A binder to this site on a DUF2019 domain-containing protein from Flavobacteriaceae has to satisfy several kinds of chemistry at once. Aromatic and aliphatic side chains offer surface to bury, but they lie beside threonines and charged groups that give up water reluctantly unless offered a polar partner.

Target sequence: MTIKDIKIALEIFEEACIKHAEATEKGDYKTANKYYTKIVKVAKFLKEENAITNLKNYLSSPFVGVRLWAGYYWLTINEQEGIKVLKEIVNSPTIHSLTAETTLSEWKRGNLKIW

The starting design is an 83-residue minibinder: SLLERARRFLRRLAERFYRWARRHGIRELTNEDVEEFIIEHPEEVEEIADEEGVGGMAFFREPKEFNKFLFMAAVRRLAEELA

The two are predicted to dock like this:
Amino acid sequence: MTIKDIKIALEIFEEACIKHAEATEKGDYKTANKYYTKIVKVAKFLKEENAITNLKNYLSSPFVGVRLWAGYYWLTINEQEGIKVLKEIVNSPTIHSLTAETTLSEWKRGNLKIW
Amino acid sequence: SLLERARRFLRRLAERFYRWARRHGIRELTNEDVEEFIIEHPEEVEEIADEEGVGGMAFFREPKEFNKFLFMAAVRRLAEELA
């Protein structure tokens, strides 16, 4: 495993999160499901390589899809920081506020299995 | 807006789910109960989705497991607020 492999995985994560959010906004469920699968696969790779902490800079991404997914995984690294990122999305006027709100609710109830 | 319509859809579906759950004597609402309700009454989901204009949204149609989980959880959580 190389630093280049982790860098490539991070680029795939970012693009997939952007595309997933765009598809969700359009109601394009087939495309959204495609990128969901890609996000989960690349996140699993990052987890296996102990590189989830490399998502830190994505917590402040200009792309809501990237903040949403990075915040979701970041709950397992630093709960308070993950909650902060997701709460900011909850308070936004985007359709993704529904996803963020439900994610936080299920996390607080102990129902959310990330890994 | 799409967000407002999606929120109305979820609240209306949660209300119908809550009434269904009460008729079946279900006290503690679960995500699995929401899934059973939707399987038994797909016409109610379709009717509300059409009326609110949200039938094309990905997590309302054929979501992958994570989106399906979050959809069911949203309906269950809103129904719990009615209790």

The binder's first helix lies against target I95 and L98, and a loop passes target Y29. Its fourth helix runs from target Y36 and W69 to the charged E101, E106 and R109. All structures and binding effects here are model predictions, and experiments might show something different.

## Design 1: positions 13 and 64

The binder changes L to V at position 13, which has no steady target contact, and K to G at position 64, a loop residue resting on target N33 and Y36. Predicted binding shows a gain over the starting design, making this the current lead.

G64 only grazes target Y29 and N33, while binder N67 gains a hydrogen bond to target T24. Glycine may let the loop settle differently, though neither substitution is tested alone.

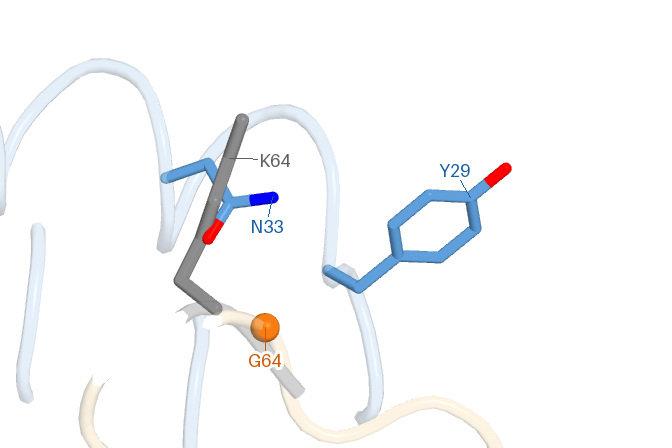
K to G at position 64 near target Y29 and N33, with the old binder laid onto the new pose, the old side chain gray, the new residue orange and target residues blue. These views use one predicted model apiece and draw its polar contacts as dashes; only those that persist from model to model count as bonds in the text.

## Design 2: position 70

L to Y at position 70 replaces a fourth-helix leucine lying against target T99 and T102. The predicted affinity trails that of the current lead.

The tyrosine keeps those contacts and hydrogen-bonds to target T103, but binder N67 loses its bond to T24. A good local fit may come at a cost nearby.

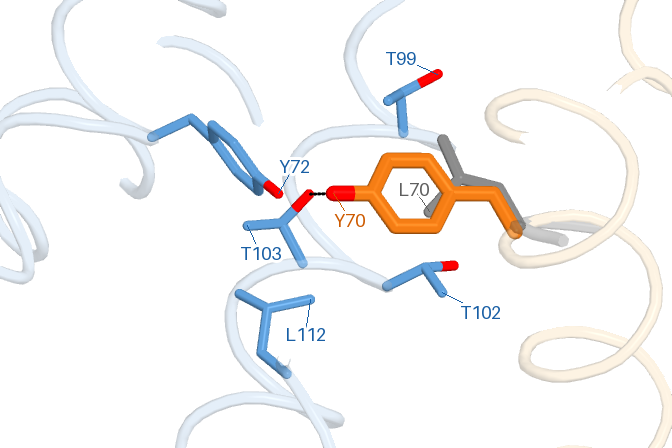
L to Y at position 70, with target T99, T102 and T103.

## Design 3: positions 56, 58 and 70

L to Y at position 70 returns, alongside G to P at position 56 and A to G at position 58. In the loop, G56 brushes target G27 and A58 rests against it. The combination seems to hurt modelled binding.

P56 makes a backbone hydrogen bond with G27, and Y70 again reaches target T103. However, G58 barely meets the target and binder F66 leaves target Y72, losses that may outweigh the new bonds.

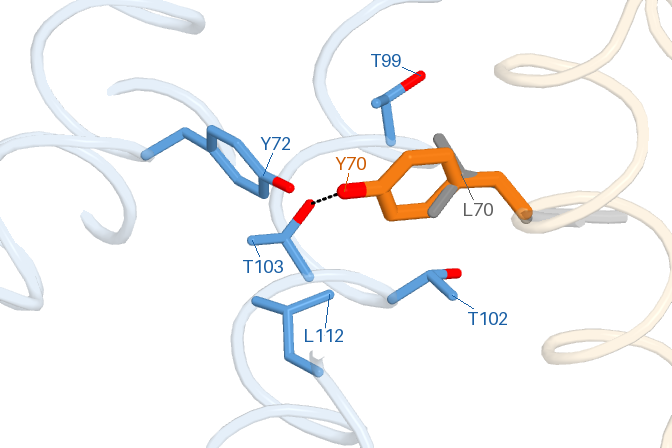
L to Y at position 70, with target Y72, T99, T102 and T103.

## Design 4: position 67

N to Q at position 67 lengthens the fourth-helix amide that bonds to target T24. Against the current lead, predicted binding is roughly a tie, and the lead stays.

Q67 only skims target H20 and T24, while binder N31 picks up a hydrogen bond to target E106. The T24 bond appears replaceable.

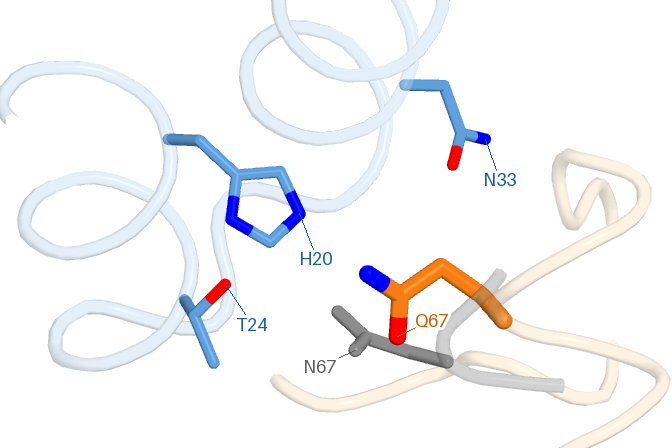
N to Q at position 67, with target H20, T24 and N33.

## Design 5: positions 65, 66, 73 and 74

The fourth helix takes E to R at position 65, F to M at 66, A to S at 73 and A to L at 74. E65 meets target N33 and Y36, F66 nestles against Y36, W69 and Y72, A73 contacts E106, and A74 grazes T102. The predicted result is a large loss.

No reliable binding pose emerges. Removing a ring from that aromatic cluster is a plausible cause, but the substitutions cannot be separated.

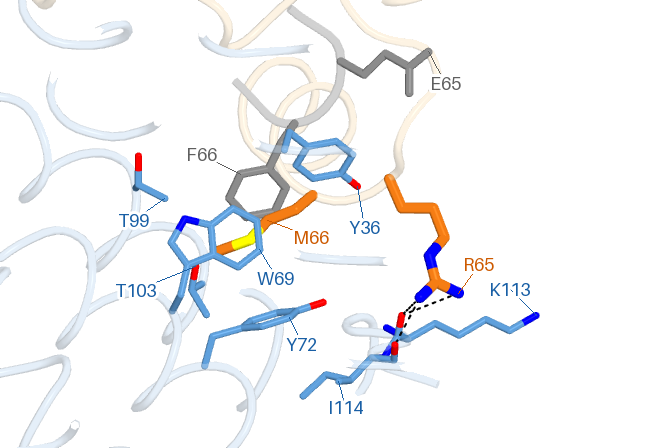
F to M at position 66 and E to R at 65, with target Y36, W69 and Y72.

## Design 6: position 62

E to L at position 62 swaps a loop acid lying against target Y29 for a hydrophobic side chain. Computed affinity falls below that of the current lead.

Leucine still contacts Y29, and binder N67 loses its bond to target T24. Design 4 tolerates that loss, so the contacts do not fully explain this one.

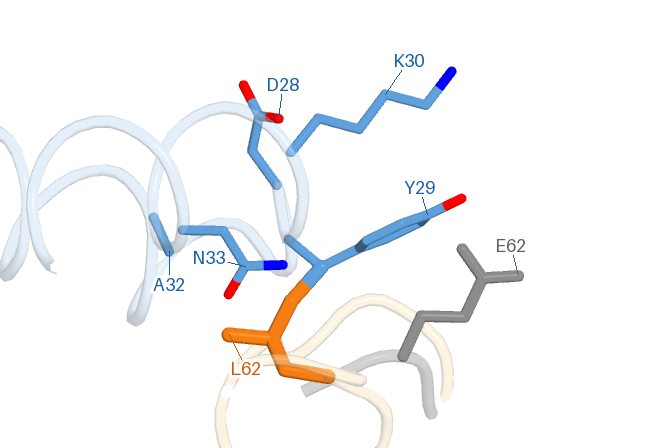
E to L at position 62, with target Y29, K30 and N33.

## Design 7: positions 7, 62, 66 and 80

The substitutions are R to Q at position 7, E to N at 62, F to A at 66 and E to Y at 80. R7 engages target S97, L98 and E101, E62 touches Y29, F66 sits in the aromatic cluster, and E80 pairs with R109. Together they seem to hurt predicted binding badly.

The binder cannot be placed with confidence. Losing the F66 ring and the charge pairs could each contribute.

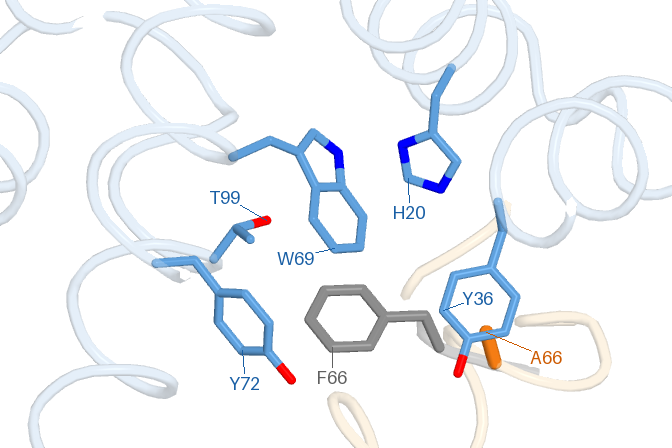
F to A at position 66, laid onto the earlier design's pose, with target Y36, W69 and Y72.

## Design 8: positions 59, 63, 67 and 70

This design combines F to Q at position 59, P to M at 63, N to Q at 67 and L to Y at 70. F59 has no steady contact, P63 brushes target Y29, N67 bonds to T24, and L70 covers T99 and T102. The predicted advantage goes to the variant, which becomes the current lead.

Q59, M63 and Q67 all gather against target Y29, with Q67 also bonding to its backbone, and Y70 bonds to T103. Neither Q67 nor Y70 helps alone, so their value may depend on the remodelled loop.

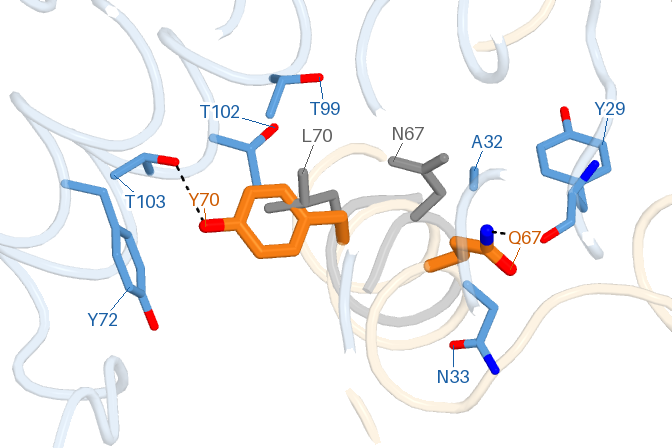
L to Y at position 70 and N to Q at 67, with target Y29, T99, T102 and T103.

## Design 9: position 56

G to P at position 56 alters a loop residue that now lacks any steady contact. Modelled binding improves, and this becomes the current lead.

The backbone of P56 hydrogen-bonds to target Y29, although binder Q59 slips off that residue. Proline restricts backbone motion and may hold this loop in a suitable shape. Its presence in design 3 suggests that its surroundings matter too.

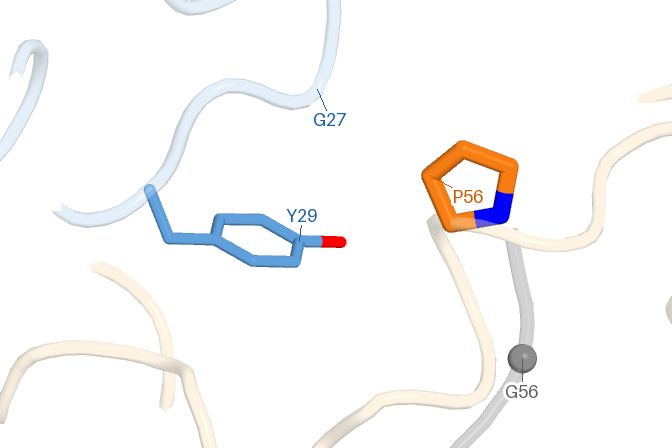
G to P at position 56 near target G27 and Y29, with the old binder laid onto the new pose.

## Design 10: positions 56 and 67

P to G at position 56 and Q to N at 67 restore the starting residues at positions that both engage target Y29. The expected affinity is far below the current lead's.

G56 loses contact, while N67 stays against Y29 and bonds to target N33. That bond apparently cannot compensate for a looser loop and a shorter amide.

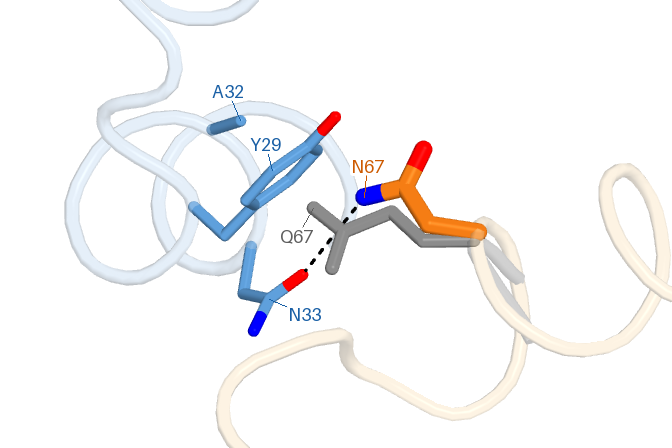
Q to N at position 67, with target Y29, A32 and N33.

## Design 11: positions 2, 7, 10 and 80

Here the binder takes L to Y at position 2, R to Y at 7, L to A at 10 and E to W at 80. L2 covers target I95, R7 and L10 meet L98, R7 also bonds to S97 and E101, and E80 pairs with R109. The changes seem to do serious harm to predicted binding.

No trustworthy pose results. Bulky rings may fit poorly here, and the salt bridges are removed as well.

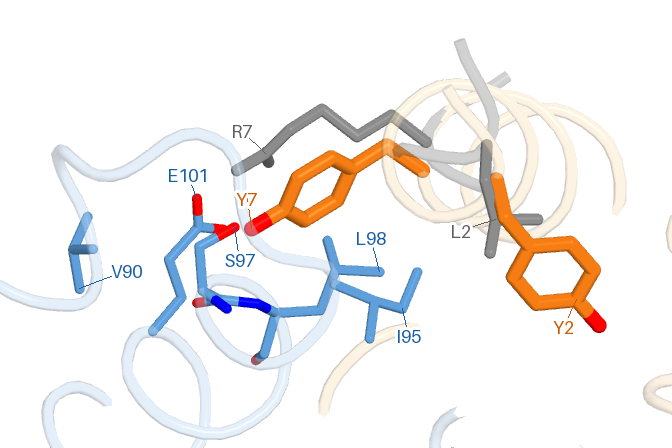
R to Y at position 7 and L to Y at 2, laid onto the earlier design's pose, with target I95, L98 and E101.

## Design 12: positions 6, 69 and 76

A to K at position 6 accompanies F to H at 69 and R to N at 76. A6 grazes target I95 and L98, F69 lies against E106, and R76 forms a salt bridge with E106. The prediction favors the current lead by a wide margin.

The complex has no dependable pose. Lysine may be unwelcome beside hydrophobic residues, and asparagine cannot balance the charge of E106.

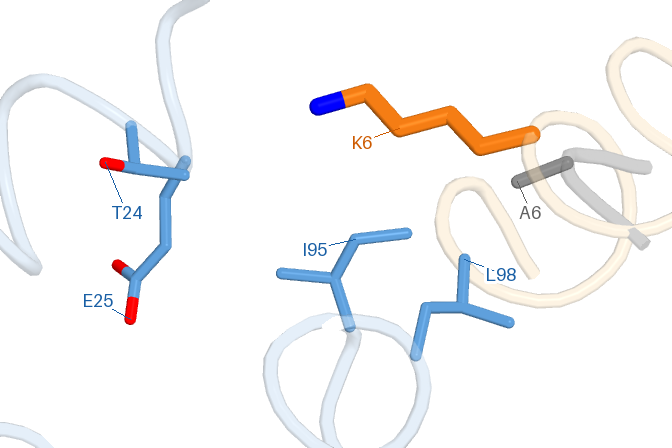
A to K at position 6, laid onto the earlier design's pose, with target I95 and L98.

## Design 13: position 59

Q to Y at position 59 puts a ring where glutamine just brushes target Y29. Predicted binding shows a large loss.

Y59 finds no steady contact, and binder P56 and M63 both lose their hold on Y29. The substitution seems to rearrange the loop, and contacts gained at target G27, R109 and L112 do not make up for it.

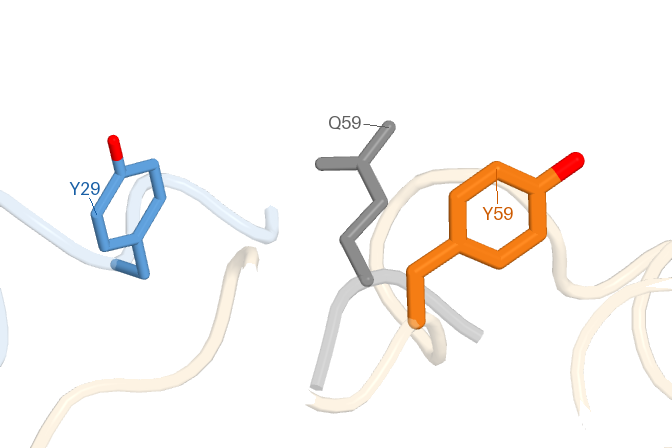
Q to Y at position 59, with target Y29.

## Design 14: positions 31, 58 and 78

N to L at position 31, A to G at 58 and L to Y at 78 all replace residues without steady target contacts. The computed affinity exceeds that of the current lead, and this design takes over.

Y78, on the fourth helix, hydrogen-bonds to target E101, and binder P56 settles against G27. L31 and G58 remain out of contact, and binder R7 loses its bond to target S97. A hydroxyl suits a carboxylate, but no single substitution can claim the gain.

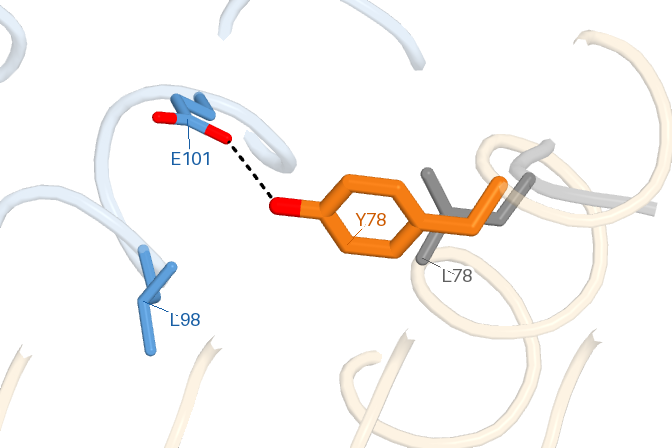
L to Y at position 78, with target L98 and E101.

## Design 15: positions 7, 56, 70 and 77

The substitutions are R to A at position 7, P to Y at 56, Y to S at 70 and R to T at 77. Both arginines pair with target E101, P56 meets G27 and Y29, and Y70 spans T99, T102 and T103. The set seems to weaken modelled binding sharply.

Y56 keeps the loop contacts and adds a bond to the backbone of target E25, but A7, S70 and T77 scarcely reach the target. Lost packing and lost charge partners for E101 are likely contributors.

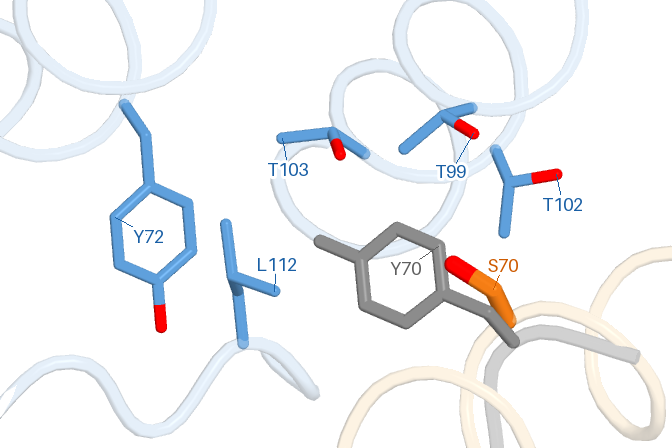
Y to S at position 70, with target T99, T102 and T103.

## Design 16: position 70

Y to Q at position 70 replaces the ring that covers the target's threonines and bonds to T103. Predicted binding is about level with the current lead, which is retained.

Glutamine still lies against T99 and T102 and bonds to T103. In this setting, reach and a polar tip may matter more than aromaticity.

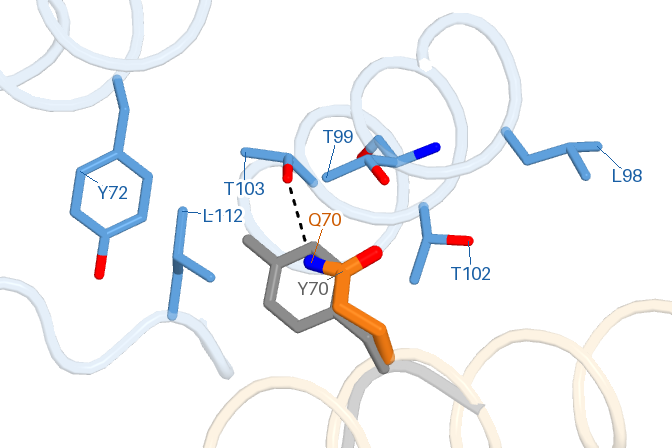
Y to Q at position 70, with target T99, T102 and T103.

## Design 17: positions 3, 77 and 80

L to A at position 3 joins R to K at 77 and E to R at 80. L3 rests on target P93, T94 and L98, R77 pairs with E101, and E80 pairs with R109. Predicted binding drops steeply.

K77 preserves its salt bridge, but A3 makes only glancing contacts and R80 has no steady partner. Lost packing and a positive charge near target R109 are both plausible causes.

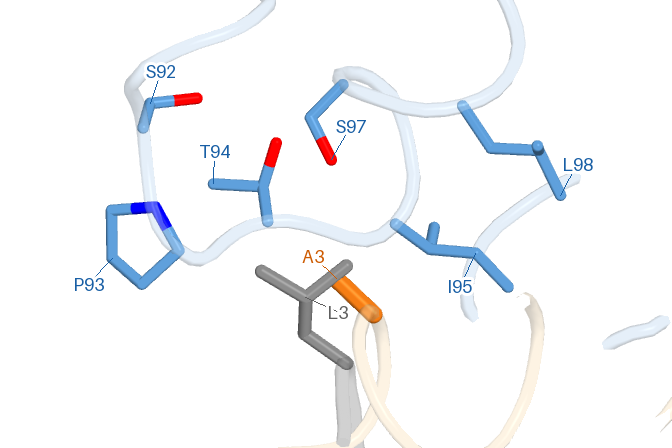
L to A at position 3, with target P93, T94, I95 and L98.

## Design 18: position 7

R to H at position 7 replaces the arginine that lies on target L98 and pairs with E101. The expected affinity roughly equals that of the current lead, which stays.

Histidine keeps the L98 contact without the salt bridge, so that charge pair looks dispensable. Binder Y78 also loses its bond to E101, as it does in design 16, again without evident cost.

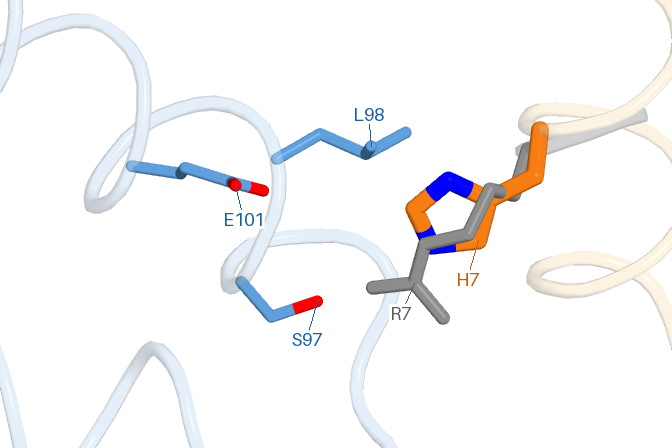
R to H at position 7, with target S97, L98 and E101.

## Design 19: positions 59 and 67

Q to F at position 59 comes with Q to N at 67. Q59 brushes target Y29, while Q67 lies against it and bonds to its backbone. The pair seems to hurt predicted binding.

F59 barely reaches Y29, and N67 touches it without the hydrogen bond. The shorter amide may be responsible, though design 13 also casts suspicion on a ring at 59.

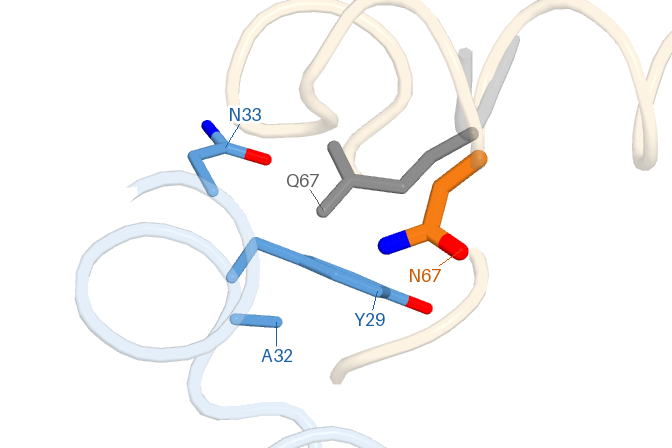
Q to N at position 67, with target Y29, A32 and N33.

## What the target wants

Design 14 is the best overall, with a confidently modelled interface and predicted binding far better than the start's. It carries the substitutions from designs 1, 8, 9 and 14.

Final sequence: SLLERARRFLRRVAERFYRWARRHGIRELTLEDVEEFIIEHPEEVEEIADEEGVGPMGQFREMGEFQKFYFMAAVRRYAEELA

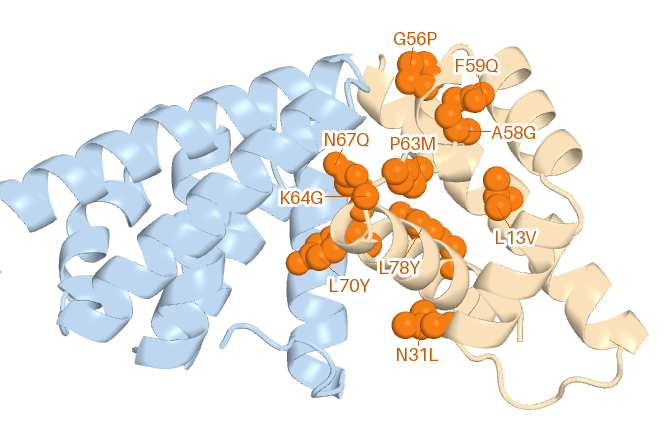
The final complex, with the target pale blue, the binder pale orange and side chains that differ from the start as orange spheres.

The predictions favor a binder that gathers around target Y29, with proline at 56, glutamate at 62, methionine at 63 and glutamine at 67. With that loop in place, position 70 suits a long side chain with a polar tip, tyrosine or glutamine, reaching target T103. Binder F66 lies against target Y36 and W69, while leucines at 2, 3 and 10 cover the patch from target P93 to L98. Position 7 accepts arginine or histidine against L98.

Along the fourth helix, the favored designs keep complementary charges: binder R76 with target E106, R77 with E101, and E80 with R109. The predictions argue against tyrosine at 59 and leucine at 62. They also discourage replacing F66, shrinking L3 or Y70, and reversing the charge at 80, although those warnings come only from designs with several substitutions at once.